Biochemist: The target is bacterial inosine-5'-monophosphate dehydrogenase: MKIVRQLLESKGNSILAVTPDTCVYDALVIMAEKHVGALLVMEGDRLVGIFSERDYAREIALKGKTSRDTPISAAMTPQHCLITVTLNDTVESCMNLISDKRIRHLPVLDDGRVVGVLSIGDLVKETIAHQRFLIDQLESYIKS

The starting antibody Fv, numbered sequentially along each chain, is: VH: QITLKESGPTLVKPTQTLTLTCTFSGFSLSTSGIGLSWIRQPPGKALEWLASIWYNDGKDYNPSLKSRLTVTKDTSKNQVVLTMTNMDPVDTATYYCARIEYGNFNYWGQGTLVTVSS VL: DIQMTQSPSSLSTSVGDRVTITCRASQDVRSYLAWYQQKPGKAPKLLIYDASRLQSGVASRFSGSGSGTDFTFTISSLQPEDVATYFCQQFSTFHFTFGQGTKLEIK

Predicted complex (target, then binder):
């Protein structure tokens, strides 16, 4: 099965990020326009958090806050509560993290710098592709 | 096995600079989600967080003490160093280093009492 | 900063009794709250994280509940070895803050 480096190379490394001072409304506009469920929150090169549609629902909508008046730093998952992975981690270990920790996005770091983000969808797609490859190899062996 | 140990002077005069070293083993400070923090406790008082240094080289300081604090790390030596300037008798406390994982202090050193008096 | 206020400051009760300690945050900390036990001359020990999750190796008589600003720590049946000071700690921001502590004694 692939490692994170290989998966990022095949899916692309496009990273969408905002600053902690960005209001939640502007973050939601970016997420809607770019069709993504989460944004990284960055101060320069430092990852300080992740903001997701899940965070919006729980921290803004259900709490009666306004998205225009709330900075993203008040609703995001802060970096000290984030789980991240490296380029050398396996897709299988990432699947285990997502399952065990019930998270939907894994920022990817290389030497402390963000180089990508993996979603549960990315990992599921790769897992299915790998299982299909194994099935095809076994079928080829049996039919030979 | 995870261990942390604070070292440094136990007596400091007012206005002097305190330098404490946390030597740790059994984990890497480069592992994602991991940080190391300095926390102090004056005798019979509440814990007060001082500073954190994170796997991604991020640093955070208690805002009320920020001008007096510097935290650095040397991952090759498994050490984190706290420097606190302009010590005063009110800074007399037990100083701990503690590992953070997911925002929780799950491993602590034994602590070192630092007394500030003339 | 986020102020953490514990109640009561001290508590004296009997072995086998149920113990309840509360912690109030000055602003919403979600479920980013931990509870610690500290025995005299020792470093704190993590008991509860994420408001209600029991740390590995911690006895099941300890529990936590709450979210937002109001949190409760419970010892279902007090044991002699539970004599200690108990602290809450919020981690919703990088500026970690602790409650002032609750000293628990057996009468």
């Amino acid at each position: 099965m692939k490692i994170v480096r290989q998966l990022l190379e095949s899916k692309g490394n496009s990273i969408l990020a905002v600053t902690p001072d960005t209001c939640v409304y502007d973050a939601l506009v970016i997420m809607a326009e770019k069709h993504v469920g989460a944004l990284l929150v960055m101060e320069g090169d430092r990852l300080v958090g992740i903001f997701s549609e899940r965070d919006y629902a729980r921290e803004i909508a259900l709490k009666g806050k306004t998205s225009r008046d709330t900075p993203i730093s008040a609703a995001m998952t802060p970096q000290h509560c984030l789980i991240t992975v490296t380029l050398n981690d396996t897709v299988e270990s990432c699947m285990n993290l997502i399952s065990d920790k019930r998270i939907r996005h894994l920022p990817v770091l290389d030497d402390g710098r963000v180089v990508g983000v993996l979603s549960i969808g990315d990992l599921v797609k790769e897992t299915i592709a790998h299982q299909r490859f194994l099935i095809d190899q076994l079928e080829s062996y049996i039919k030979s | 096995q995870i261990t942390l140990k604070e070292s440094g002077p136990t007596l400091v005069k007012p206005t002097q600079t305190l330098t404490l070293t946390c030597t740790f083993s059994g984990f890497s400070l480069s592992t994602s989600g991991i940080g190391l923090s300095w926390i102090r406790q004056p005798p019979g008082k509440a814990l007060e967080w001082l500073a954190s240094i994170w796997y991604n080289d991020g640093k955070d300081y208690n805002p009320s003490l920020k001008s007096r604090l510097t935290v650095t790390k040397d991952t090759s030596k498994n050490q984190v160093v706290l420097t606190m300037t302009n010590m005063d008798p009110v800074d007399t406390a037990t100083y701990y280093c503690a590992r953070i994982e997911y925002g929780n202090f799950n491993y602590w050193g034994q602590g070192t009492l630092v007394t500030v008096s003339s | 900063d986020i102020q953490m206020t514990q109640s009561p400051s001290s508590l004296s009760t009997s072995v086998g009794d149920r113990v309840t300690i509360t912690c109030r945050a000055s602003q919403d900390v979600r479920s980013y709250l931990a509870w610690y036990q500290q025995k005299p001359g020792k470093a704190p020990k993590l008991l509860i994280y994420d408001a209600s999750r029991l740390q590995s190796g911690v006895a099941s008589r300890f529990s936590g509940s709450g979210s937002g600003t109001d949190f409760t720590f419970t010892i279902s049946s007090l044991q002699p070895e539970d004599v200690a000071t108990y602290f809450c700690q919020q981690f919703s921001t990088f500026h970690f803050t602790f409650g002032q502590g609750t000293k628990l004694e057996i009468k």

Structural biologist: Every structure here is predicted, and every binding outcome is computed from those structures rather than measured.

Biochemist: VH Tyr55 rests on target Leu109, VL Asp28 pairs with target Lys63 near Glu59, and VL Phe91 contacts target His80 and Cys81. Could VH Y55Q with VL D28G and F91Y tighten the hold?

Structural biologist: No, the predicted hold is looser, so the starting design remains the current lead. No reliable pose emerges, though losing a ring and a charge pair may contribute.

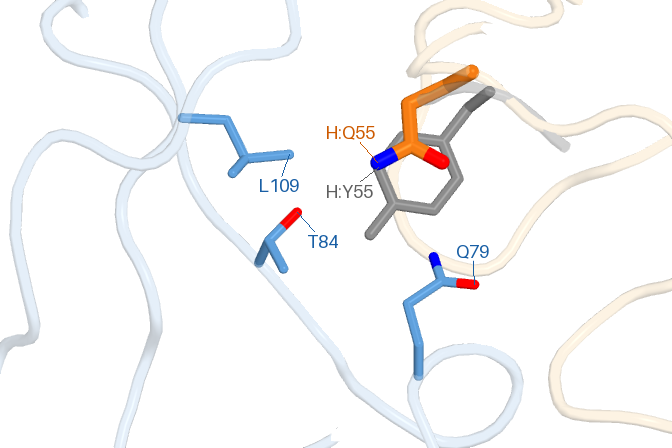
VH Y55Q near target Gln79, Thr84 and Leu109, with the old side chain gray, the new orange and target residues blue. Each close-up shows one of several predicted models, with close polar atoms joined by dashes; the text goes by what most predictions agree on, which may be fewer bonds.

Biochemist: VH Ser32 hydrogen-bonds to target Thr84, and VH Asp60 salt-bridges target Arg46. What is the net effect of VH S32T and D60Q?

Structural biologist: A large predicted loss, with no trustworthy placement. Threonine adds bulk and glutamine removes charge, but their effects can't be separated.

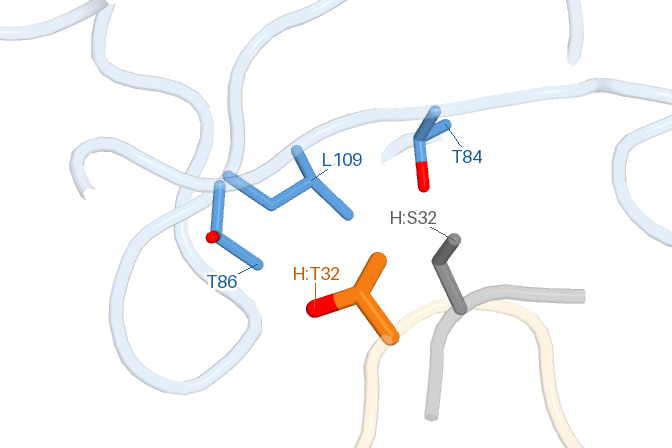
VH S32T near target Thr84, Thr86 and Leu109.

Biochemist: VL Arg30 salt-bridges target Glu59 and bonds to Met76's backbone, while VL Thr93 grazes target His80. Is VL R30K and T93I, plus VH Y55L beside target Leu109, better, worse or the same?

Structural biologist: Far worse, as modelled. The pose is uncertain, but lysine may not reproduce arginine's spread of hydrogen bonds.

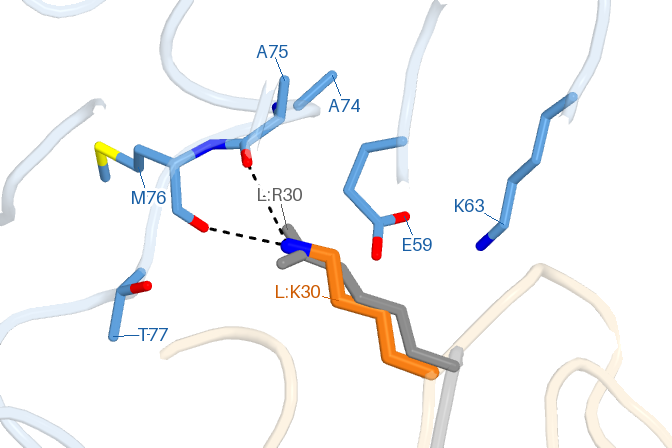
VL R30K near target Glu59, Ala75 and Met76.

Biochemist: VH Trp54 lies against target His80, VL Ser92 brushes target Pro78 and His80, and VL His95 has no stable partner. Is VH W54Y with VL S92G and H95E an improvement?

Structural biologist: No, a predicted step backward. Without a dependable pose, the contacts can't explain it.

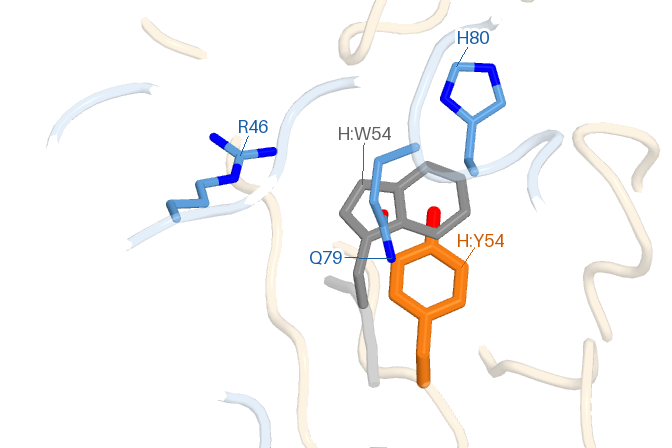
VH W54Y near target Arg46, Gln79 and His80.

Biochemist: VH Tyr55 meets target Leu109, and VH Gly58 just reaches target Arg46. True or false: VH Y55F with G58E binds less tightly.

Structural biologist: True, much less tightly in the prediction. The geometry is unresolved, so either the missing hydroxyl or the added acid could be responsible.

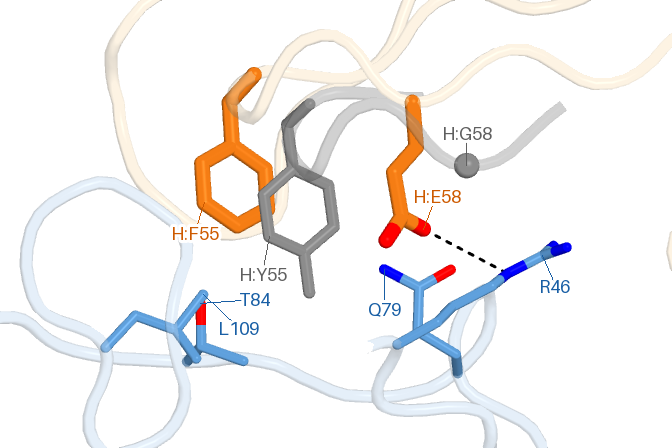
VH Y55F and G58E near target Arg46, Thr84 and Leu109.

Biochemist: VH Trp54 and VL Phe94 both touch target His80, the latter also Gln79. Do VH W54T and VL F94T cost us anything?

Structural biologist: No, predicted binding holds, and the current lead stays. VL Thr94 keeps target His80, VH Thr54 has no steady contact, and the VH contacts with target Leu109 and Arg46 go. Neither ring seems essential.

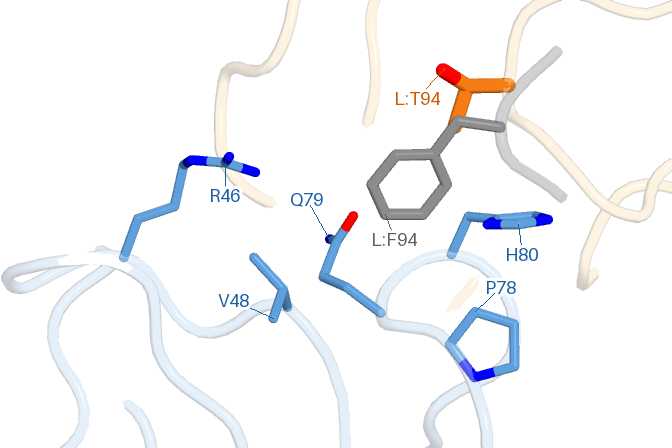
VL F94T near target Gln79 and His80.

Biochemist: VL Asp28 sits by target Lys63 and Glu59, and VL Ser92 skims target Pro78 and His80. Could VL D28N and S92H strengthen the grip?

Structural biologist: No, the computed grip is far weaker, with no settled pose. Perhaps the acid is useful, or histidine crowds the interface.

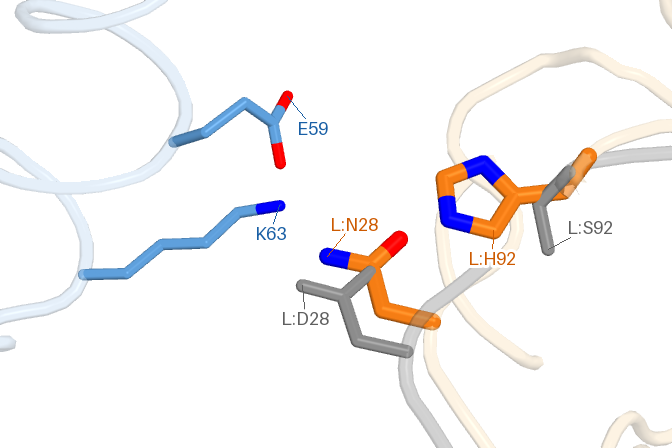
VL D28N and S92H with target Glu59 and Lys63.

Biochemist: What is the net effect of VL R30E and S92F, replacing target Glu59's salt-bridge partner and that same lightly touching serine?

Structural biologist: A large loss in predicted binding. The placement is doubtful, but an acid facing target Glu59 would plausibly be repelled.

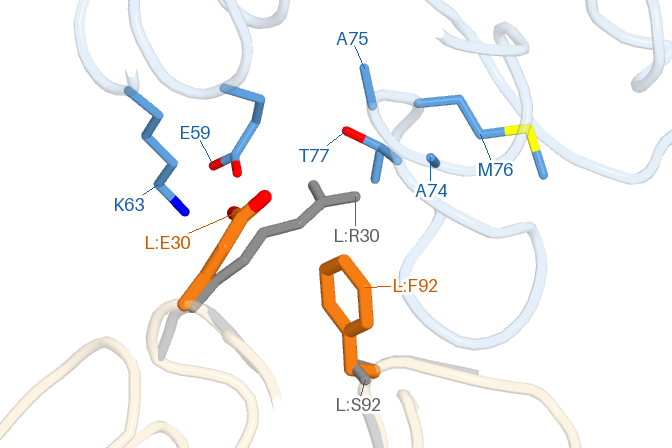
VL R30E and S92F laid onto the earlier pose, with target Glu59, Ala75 and Met76.

Biochemist: VH Asp60 and VL Asp28 pair with target Arg46 and Lys63 respectively, and VH Tyr102 leans on target Ile83. How does VH D60Y and Y102M with VL D28S compare?

Structural biologist: Far worse by prediction, and no clear pose forms. Removing two salt bridges together is one possible cause.

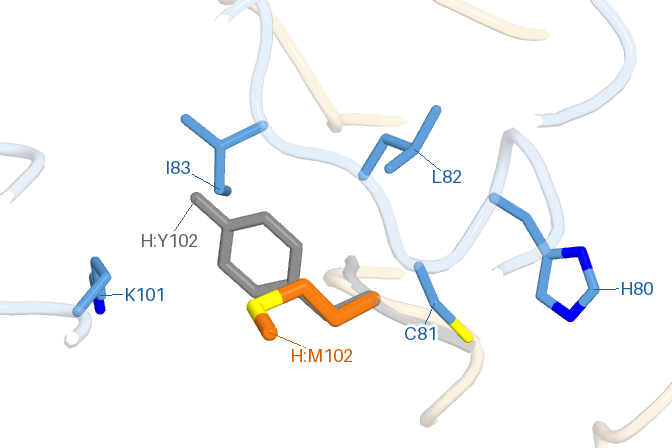
VH Y102M near target Cys81, Ile83 and Lys101.

Biochemist: Is VH W54M with G58F an improvement, given tryptophan's packing on target His80 and glycine's faint contact with target Arg46?

Structural biologist: No, it's modelled on par and isn't kept. VH Phe58 covers target Arg46 and Gln79, but VH Met54 lets go of target His80. Target Thr84 gains a hydrogen bond from VH Tyr55 and loses one from VH Ser32. These changes may cancel.

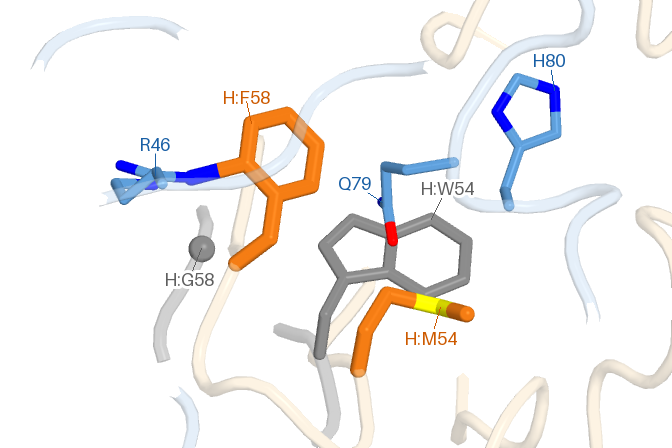
VH W54M and G58F near target Arg46, Gln79 and His80.

Biochemist: VH Gly33 grazes target Leu82, and VL Arg30 holds target Glu59, Ala75 and Met76. True or false: VH G33Y with VL R30Y binds less tightly.

Structural biologist: False; this variant is predicted to bind more tightly and becomes the current lead. In a shifted pose, VH Tyr33 lies on target Thr84 and Leu109, while VL Tyr30 meets target Arg58 and hydrogen-bonds to Glu59. New packing may outweigh the lost bonds from VH Ser32 and Asp60.

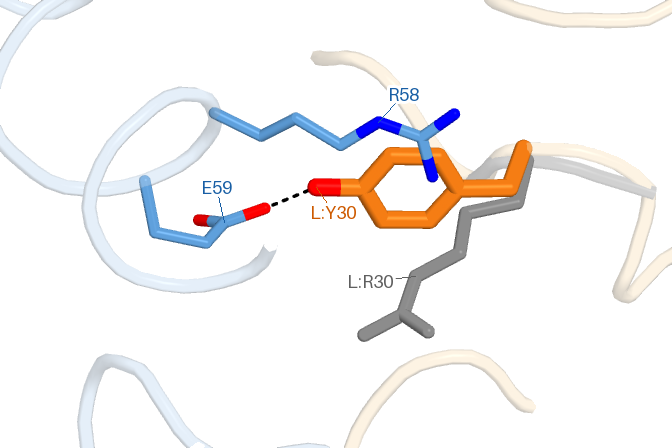
VL R30Y near target Arg58 and Glu59, with the old binder laid onto the new pose.

Biochemist: VH Tyr102 now only brushes target His80, Leu82 and Thr84, as VH Gly58 does target Arg46. Do VH G58F and Y102T cost anything?

Structural biologist: Yes, much predicted binding is lost, so neither is kept. No credible pose is available to explain why.

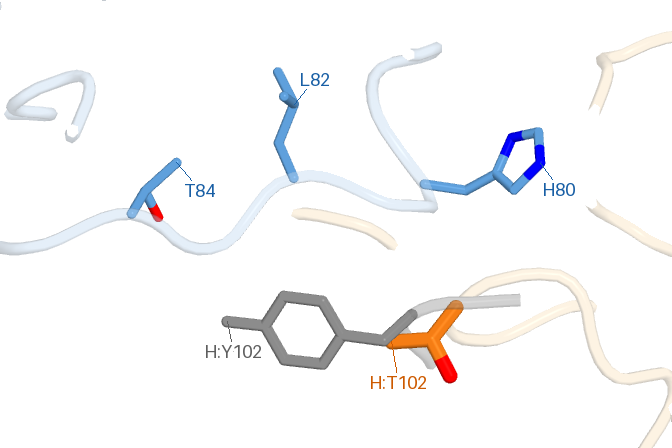
VH Y102T near target His80, Leu82 and Thr84.

Biochemist: Could VH Y102T tighten the hold if paired instead with VL Y30R, replacing the tyrosine on target Arg58 and Glu59?

Structural biologist: Yes, the modelled hold is tighter, making this the current lead. The pose moves, and VH Thr102 nestles against target Cys81 and Ile83. VL Arg30 regains its salt bridge to target Glu59 and bonds to the backbone of Ala74, Ala75 and Met76. VH Ser32 recovers target Thr84. The threonine's value apparently depends on the accompanying residues.

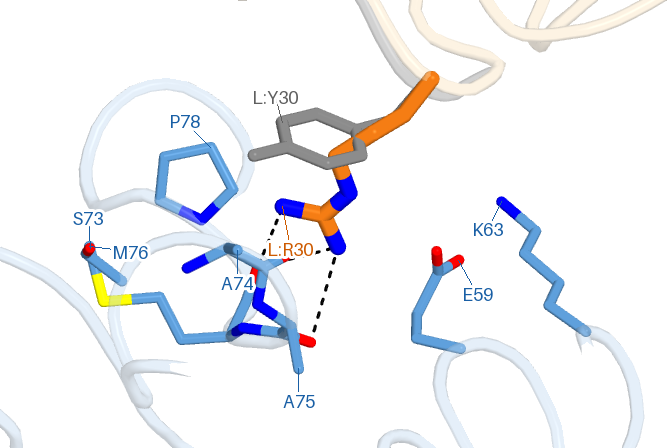
VL Y30R near target Glu59, Ala74, Ala75 and Met76, with the old binder laid onto the new pose.

Biochemist: VH Ser32 bonds to target Thr84, VH Tyr33 now touches target Ile83 and Leu97, and VH Gly58 has no regular partner. What is the net effect of VH S32K, Y33G and G58F?

Structural biologist: A predicted net gain, and it becomes the current lead. After another shift, VH Lys32 stretches along target Ile83, Val85 and Leu97 and salt-bridges Asp89, while VH Gly33 scarcely reaches target Ile83. VH Phe58 contacts target Arg46, Leu47, Gln79 and Leu109, and VH Tyr55 hydrogen-bonds to target Thr84. Lysine's hydrocarbon stem probably takes over the removed tyrosine's patch while adding a charge pair, though no edit is isolated.

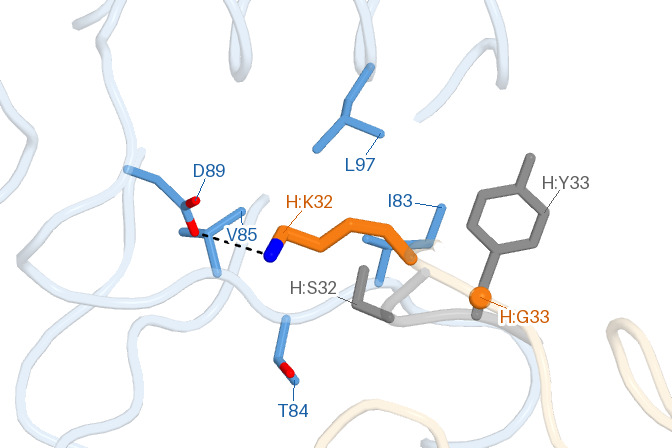
VH S32K and Y33G near target Ile83, Val85, Asp89 and Leu97, with the old binder laid onto the new pose.

Biochemist: Which design is best overall?

Structural biologist: That one, predicted to bind far better than the start. It carries VH S32K, G58F and Y102T with the original VL: VH: QITLKESGPTLVKPTQTLTLTCTFSGFSLSTKGIGLSWIRQPPGKALEWLASIWYNDFKDYNPSLKSRLTVTKDTSKNQVVLTMTNMDPVDTATYYCARIETGNFNYWGQGTLVTVSS VL: DIQMTQSPSSLSTSVGDRVTITCRASQDVRSYLAWYQQKPGKAPKLLIYDASRLQSGVASRFSGSGSGTDFTFTISSLQPEDVATYFCQQFSTFHFTFGQGTKLEIK

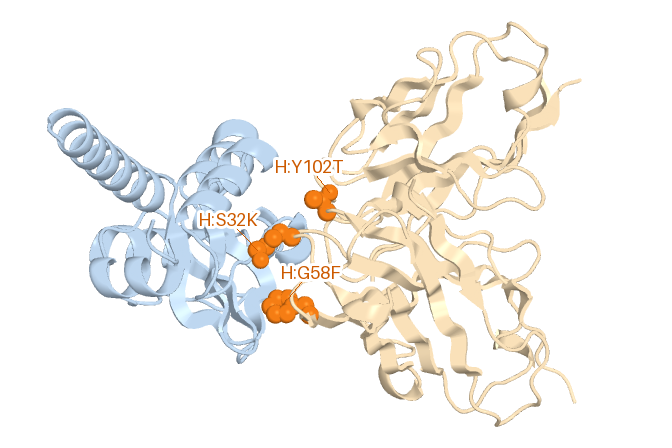
The final complex, with the target pale blue, the binder pale orange and side chains differing from the start as orange spheres.

Biochemist: What does this target want from a binder?

Structural biologist: The predictions favor nonpolar packing bordered by complementary charges. In VH, that means a long cation at 32 for target Asp89, an aromatic at 58 between target Arg46 and Leu109, and compact threonine at 102. They work as a set, since the latter two together fare badly with tyrosines at VH 33 and VL 30.

Supporting them, VH Tyr55 and Asn56 hydrogen-bond to target Thr84, VH Asp60 and Glu101 pair with target Arg46 and Lys101, and VL Asp28 with target Lys65. VL Arg30 engages target Glu59 and nearby backbone. Aromatics surround target His80, though VH Trp54 appears replaceable.

The predictions disfavor variants with lysine or glutamate at VL 30, or with VH Tyr55, VH Asp60, VL Asp28 or VL Ser92 replaced, although each of those edits comes bundled with others.